Reshaping a minibinder against precorrin-2 dehydrogenase

The surface this binder covers on precorrin-2 dehydrogenase, from Eubacteriales, is mostly helical. Small nonpolar side chains lie among arginines and glutamates, and a short stretch of strand and loop forms one edge. The binder, 93 residues long, meets it with two strands, the loop between them and its last two helices.

Target sequence: MTSNERPEETGYFPLFIDLWKKKILVAGAGNIAARRIAVLAQFGADITVVAPEISETVRELSGRSQINILCKPYEPDCCKGMYMVLAATDNRELNAKICQDGHDEGAIVNNASDKIQCDFYFPGIVKRGADVIGVNAGGSSHGRARQLRERIEKL

Starting binder: GPEYLPFIVYGDDDDEDDHAIFFLSEEEAREMLRIIREAEAEGLSEEEIRERAAALLREIVKRLPVSRKLLNNPKMMKRGVRLAVNDLRARYR

Backbone model:
Amino acid sequence: MTSNERPEETGYFPLFIDLWKKKILVAGAGNIAARRIAVLAQFGADITVVAPEISETVRELSGRSQINILCKPYEPDCCKGMYMVLAATDNRELNAKICQDGHDEGAIVNNASDKIQCDFYFPGIVKRGADVIGVNAGGSSHGRARQLRERIEKL
Amino acid sequence: GPEYLPFIVYGDDDDEDDHAIFFLSEEEAREMLRIIREAEAEGLSEEEIRERAAALLREIVKRLPVSRKLLNNPKMMKRGVRLAVNDLRARYR
Repeated sequence: MTSNERPEETGYFPLFIDLWKKKILVAGAGNIAARRIAVLAQFGADITVVAPEISETVRELSGRSQINILCKPYEPDCCKGMYMVLAATDNRELNAKICQDGHDEGAIVNNASDKIQCDFYFPGIVKRGADVIGVNAGGSSHGRARQLRERIEKL
Repeated sequence: GPEYLPFIVYGDDDDEDDHAIFFLSEEEAREMLRIIREAEAEGLSEEEIRERAAALLREIVKRLPVSRKLLNNPKMMKRGVRLAVNDLRARYR
């Protein structure tokens, strides 16, 4: 029996978004946040990171890229004026609130702890100068996205 | 501050915690590209070119605390070298 739920194989439609000078909030400063900040920085985004503690990795990124750091707990005002909001804290309830606050401000959101509350999938990428390949294996793959990315990296 | 090229080396899993990051300054990128071009002019194989680039990347990574994971993971180091070589060739062709 088919259900009314979206079939899993529908997947995510691929878009290449111009992030040049777009204001992006990243809430959290752990390894997930650091990876995503490093990716976004390659596209000239205006990144603000908010977290009560900033990891060494994020601090190193900020010294080598133009990233604004707010070393404090998240507050809803952080979402004002943001084009994109990424909730990547270690607190699932907080991440849900950050994403709701982002939506209330008109931002597109990604919740690292809850796929349902995402307007877009954050892909693995292969970048060679201006050439960009995004990899998405349906968001549910146990290692398939890695396998595809590795094959593409060797081309 | 000075412009740096970040590179993300993904680990063996889709786990976002399994990665390493390294950086090339403008000067480091130019030096690596010079090594690549010289090896190409000598007619060296792609593997030999990567080995020469790897020598430089090792020196760079030693000075980057956040990149030390690469020194202890030969698989990630090989991937990092490939990523850097491919990116620099594309940027400056």

Nothing here has been tested at the bench: the structures and all effects on binding are computed. Each step alters the parent sequence, meaning the best design so far, and is judged against it.

We begin with E3->R, a charge reversal in the binder's N-terminal loop, where the glutamate has no lasting contact with the target. The variant is predicted to bind on par with the parent sequence. The arginine finds no partner either, so charge here seems to matter little, and the change is set aside.

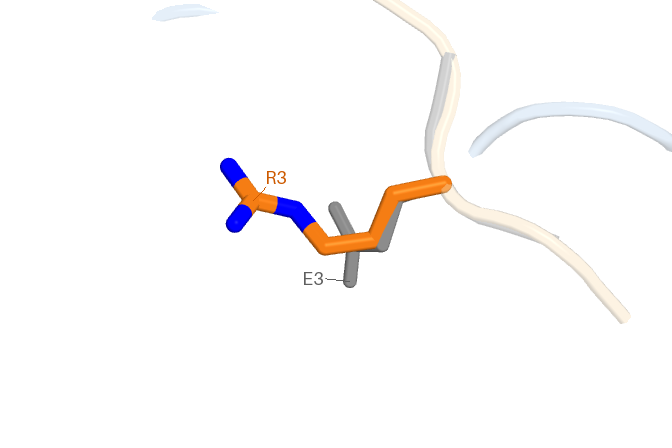
E3->R, with no target residue near enough to draw; in the close-ups the old side chain is gray, the new one orange and target residues blue. The close-ups each come from a single predicted structure, whose polar contacts are dashed; a bond that most other predictions lack is treated as absent in the text.

Next is P6->I in the binder's first strand, where the proline rests against the target's Q42. With this change, modelled binding improves greatly, and the variant becomes the parent sequence. The isoleucine lies against target A38 and L61, and the binder's F23 picks up target E60. A branched hydrocarbon probably fills this nonpolar patch between helices better than the proline ring does, and isoleucine is also far more at home in a strand.

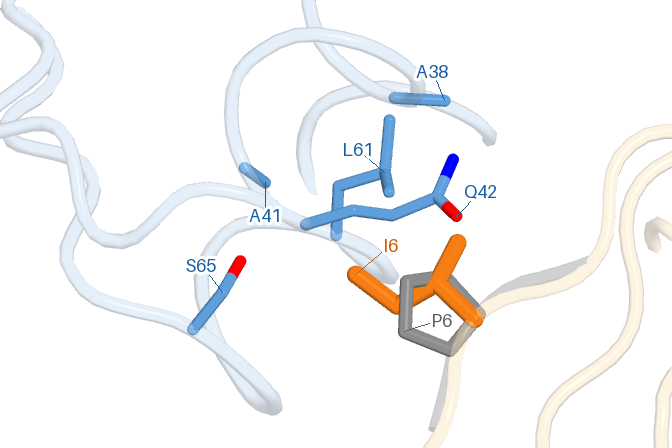
P6->I with target A38, A41, Q42, L61 and S65.

The next step combines L64->H, V66->A and R79->Y. The binder's L64 only grazes target R64, V66 sits against target E56 and E60, and R79 forms a salt bridge with target E150. The prediction is a poorer binder, so the parent sequence stands. The histidine hydrogen-bonds to target R64, and the alanine touches T57 and makes a backbone hydrogen bond to E60, while the tyrosine merely brushes E150 and E153. The new hydrogen bonds may not repay the lost valine packing and ion pair, though the three changes cannot be separated.

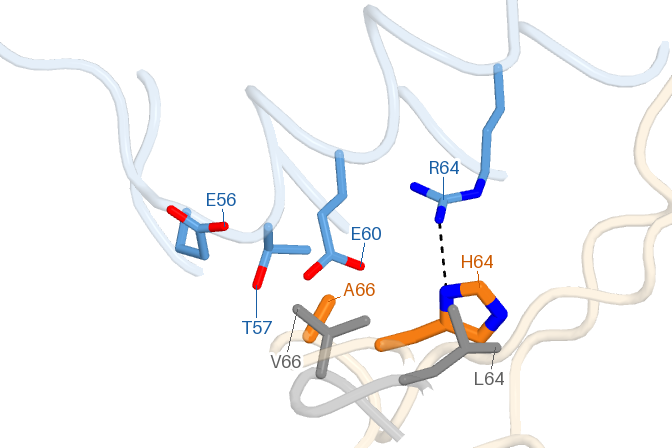
V66->A and L64->H with target E56, T57, E60 and R64.

R79->Q on its own replaces the binder arginine that pairs with target E150. This variant is expected to bind about as well as the parent sequence, and it is not kept. The glutamine only skims target E153, but the binder's R82 now forms a salt bridge with that glutamate. The pair with E150 looks dispensable, perhaps because a neighboring one can stand in for it.

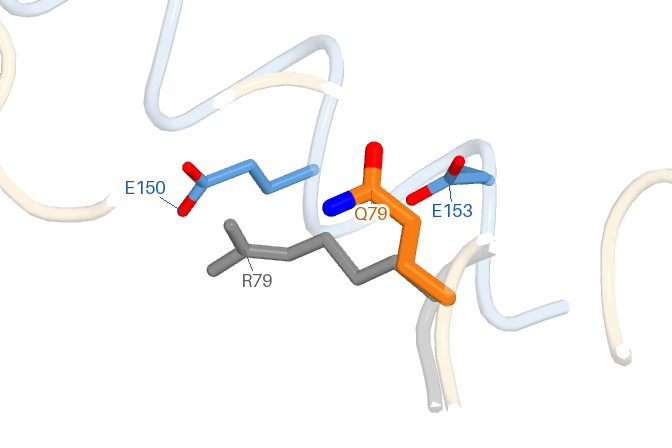
R79->Q with target E150 and E153.

Now come I6->H, F23->E and L83->N. In the parent sequence, I6 contacts target A38 and L61, F23 lies across E60, L61 and R64, and L83 leans on E153. When all three are introduced, predicted binding weakens sharply, and the variant is discarded. It cannot be placed reliably on the target, so there are no new contacts to read. Turning three hydrophobic contacts polar plausibly removes too much buried surface, and a glutamate at 23 could also repel target E60, but no single change can be blamed.

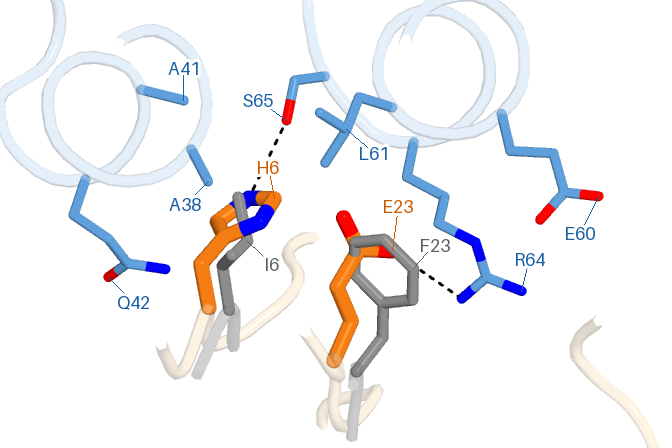
I6->H and F23->E with target A38, A41, Q42, E60, L61, R64 and S65.

The following step makes D13->Q, R82->K and D87->S. The binder's D13 is in slight contact with target R146, R82 lies against K154, and D87 hydrogen-bonds to the backbone of G129. This is computed to be a much poorer binder, and it too is dropped. The glutamine stays marginal at R146, the lysine hardly reaches E153 and K154, and the serine only grazes G129. The binder's L83 and R91 also lose their contacts. It looks as though the last helix loosens along its length, possibly because the shorter side chains at 82 and 87 no longer hold it in place.

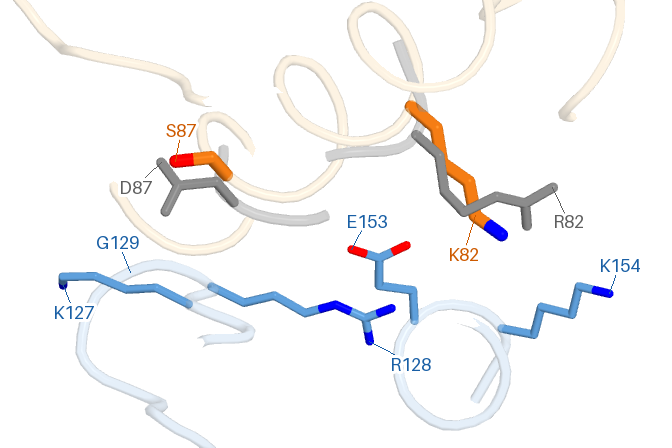
D87->S and R82->K with target K127, R128, G129, E153 and K154.

Back on the strands, I6->P is combined with H19->W and I21->G. The binder's I6 touches target A38 and L61, H19 touches N31 and R35, and I21 touches A38. The variant is predicted to bind far more weakly than the parent sequence, which is retained. The tryptophan does spread over target A34, R35 and T57, but the proline scarcely meets Q42 and the glycine has no steady contact. Restoring proline undoes the earlier gain, and glycine probably leaves a gap and a floppier strand, so we learn little about tryptophan itself.

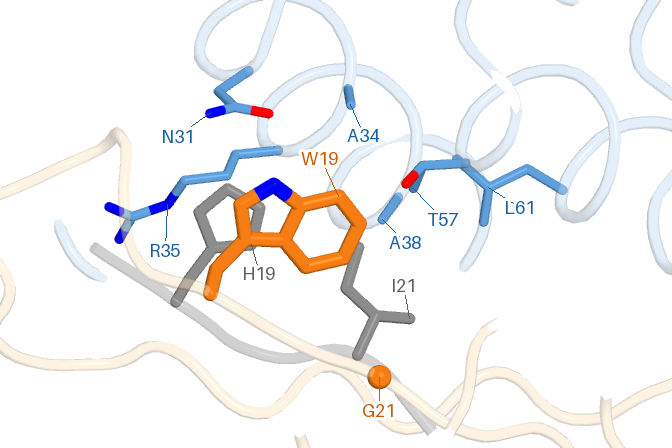
H19->W and I21->G with target N31, A34, R35, A38, T57 and L61.

E16->A trims a residue in the loop between the binder's strands, which in this parent sequence only brushes target R35. With alanine there, computed binding stays about the same, and the change is not adopted. The residue now makes a backbone hydrogen bond to R35. That needs no particular side chain, which may be why the glutamate is not missed.

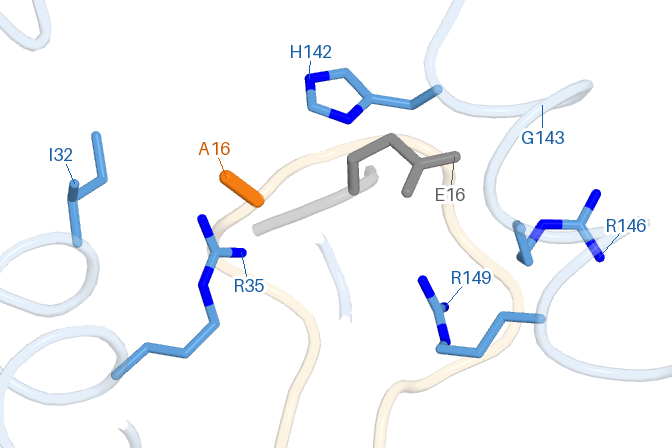
E16->A with target I32, R35, H142, G143, R146 and R149.

E3->R then returns, together with Y10->D. The binder's E3 is still out of contact, while Y10, on the first strand, lies against target R35 and R149. The pair is predicted to give a better binder, and both changes pass into the parent sequence. R3 again touches nothing, but D10 forms salt bridges with both arginines. Since E3->R alone made no difference earlier, the aspartate probably deserves the credit: it offsets a concentration of positive charge that tyrosine could only lean on.

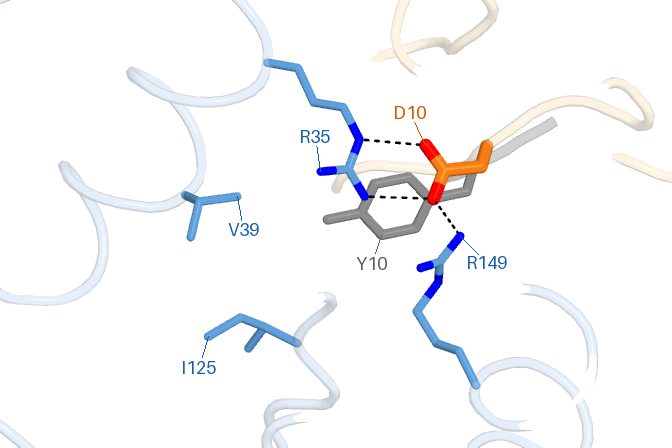
Y10->D with target R35, V39, I125 and R149.

Next, E16->Q is paired with R91->H. In the new parent sequence, the binder's E16 touches target I32 and forms a salt bridge with R36, and R91 rests on G129, near the like-charged K127. The variant is expected to bind more weakly and is left behind. The glutamine has only glancing contact with R35 and H142, the histidine stays on G129, and the binder's R79 comes close to target R146. The lost ion pair could contribute, but alanine was tolerated at 16 in the earlier background, so the change at 91 is also suspect.

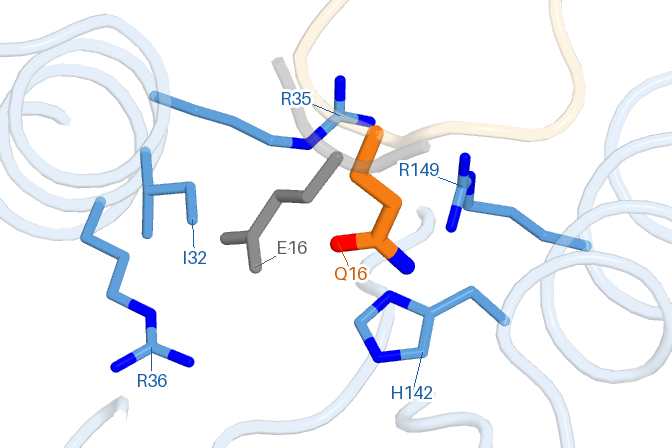
E16->Q with target I32, R35, R36, H142 and R149.

The next step brings G1->S, H19->F and I21->V. The binder's G1 has no steady contact, H19 sits against target N31 and R35, and I21 against A38. With these changes modelled binding improves, and all three are carried forward. The serine remains free, the phenylalanine adds A34 to the histidine's contacts, and the valine moves to T57. The binder's E16 gains a backbone hydrogen bond to target R35, although I6 leaves A38, and D10 and R79 approach like charges at E150 and R146, respectively. A nonpolar ring may suit A34 and the aliphatic stem of R35, with valine making room, but neither change is tested alone.

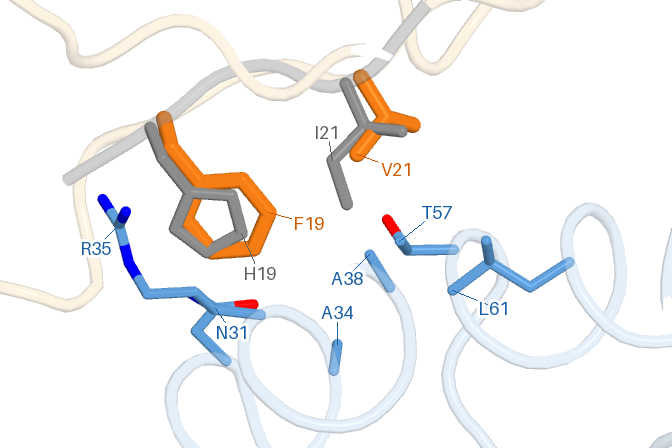
H19->F and I21->V with target N31, A34, R35, A38, T57 and L61.

K62->A removes a lysine from the binder's second helix that has no regular contact with the target. The result is predicted to be on par with the parent sequence and is not taken up. The alanine makes no contact either, as one would expect away from the interface.

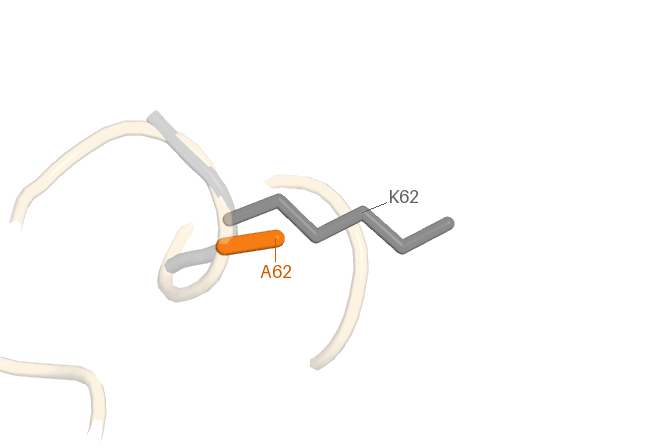
K62->A, with no target residue close enough to show.

L5->I, L33->D and A55->E fall in the binder's first strand, first helix and second helix, and none of the original residues steadily touches the target. The variant is expected to match the parent sequence in binding, so the parent is unchanged. The replacements also stay out of contact. Elsewhere, the binder's I6 gains a backbone hydrogen bond to target Q42, D10 moves away from R146 and E150, and R79 loses its salt bridge with E150, which again appears dispensable.

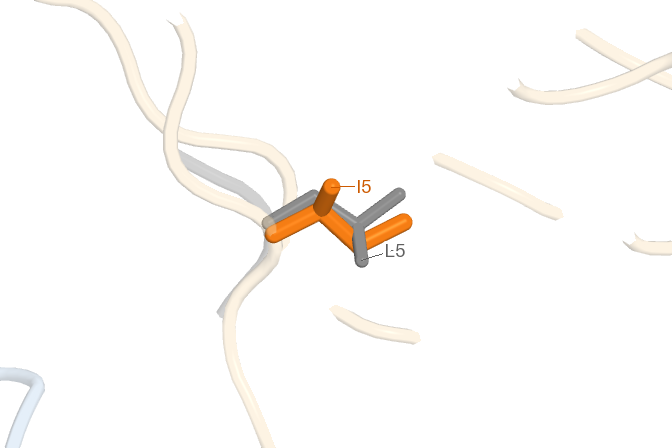
L5->I, with no target residue within drawing range.

Then come D10->W, D15->Y and R91->A. The binder's D10 pairs with target R35 and R149 and touches R146, with E150 close by; D15 grazes H142; and R91 rests on G129 near K127. When these are introduced, predicted binding falls steeply, and the variant is rejected. The tryptophan lies on R35 and R149, the tyrosine finds no partner, and the alanine hardly meets G129. The binder's E16 also loses its salt bridge with target R36. Giving up the ion pairs at 10 is a plausible cause, consistent with aspartate's apparent advantage over tyrosine, but the other changes may share the cost.

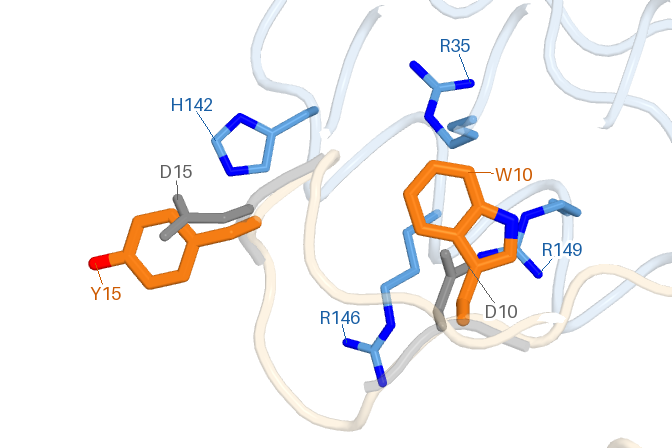
D10->W and D15->Y with target R35, H142, R146 and R149.

D17->N neutralizes a binder loop residue that touches target N31 and hydrogen-bonds to it through the backbone. The variant is computed to be about equal to the parent sequence and is not retained. Asparagine keeps both interactions, so the charge seems unnecessary. The binder's D10 loses target R146, and E16 loses I32 and R36, without evident cost.

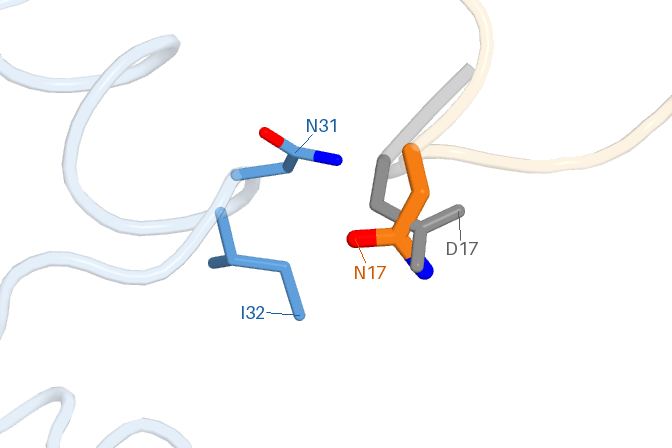
D17->N with target N31 and I32.

D18->N is combined with R91->E. The binder's D18 has no persistent contact, and R91 lies on target G129 beside K127. This variant is predicted to bind more weakly, and the parent sequence stays. The asparagine remains out of contact, and the glutamate touches G129 but forms no salt bridge with K127. D10 and E16 lose the same contacts as in the preceding step, where that was harmless, so the contacts do not explain the drop. Every variant replacing R91 fares worse, though each carries other changes.

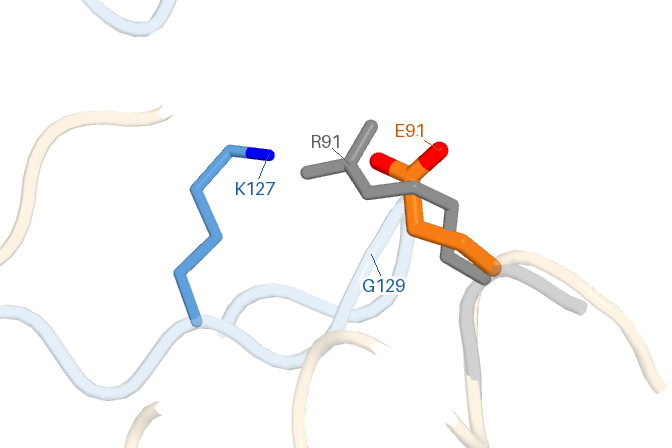
R91->E with target K127 and G129.

The best design overall is therefore the one carrying G1->S, E3->R, P6->I, Y10->D, H19->F and I21->V. It is predicted to bind far better than the starting binder, with a confidently modelled interface.

Final binder: SPRYLIFIVDGDDDDEDDFAVFFLSEEEAREMLRIIREAEAEGLSEEEIRERAAALLREIVKRLPVSRKLLNNPKMMKRGVRLAVNDLRARYR

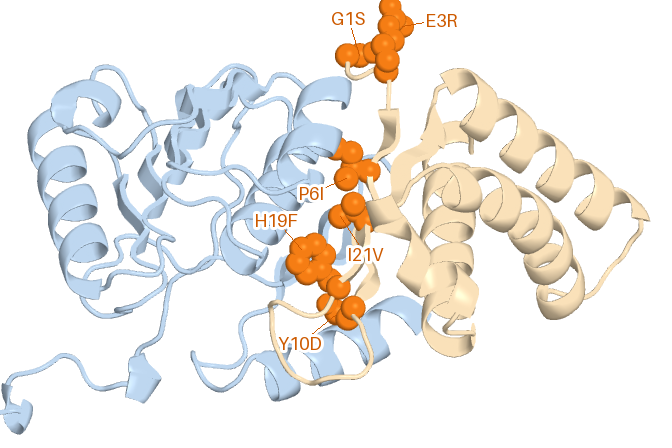
The final complex, with the target pale blue, the binder pale orange and side chains that differ from the start as orange spheres.

For this target, the predictions favor a hydrophobic strand face with a well-placed acid beside it. The clearest preference is for isoleucine over proline at binder position 6, which ends up against target A41 and L61. Around it, the binder's I8 covers R35, A38 and V39, F19 covers N31, A34 and R35, V21 meets T57, and F23 spans E60, L61 and R64. At position 10 they favor aspartate, paired with target R35 and R149, over an aromatic ring. The binder's loop contributes backbone hydrogen bonds and tolerates alanine at 16 or asparagine at 17.

On the helices, the predictions support keeping the binder's V66 against target E56 and E60, R82 and L83 against K154 and E153, and D87 and R91 at G129, although this rests on combined changes. R79 is more negotiable, and changes away from the interface offer little. What they advise against is proline or glycine at the strand contacts, polar replacements across the hydrophobic face, and shorter side chains where the last helix meets the target's edge.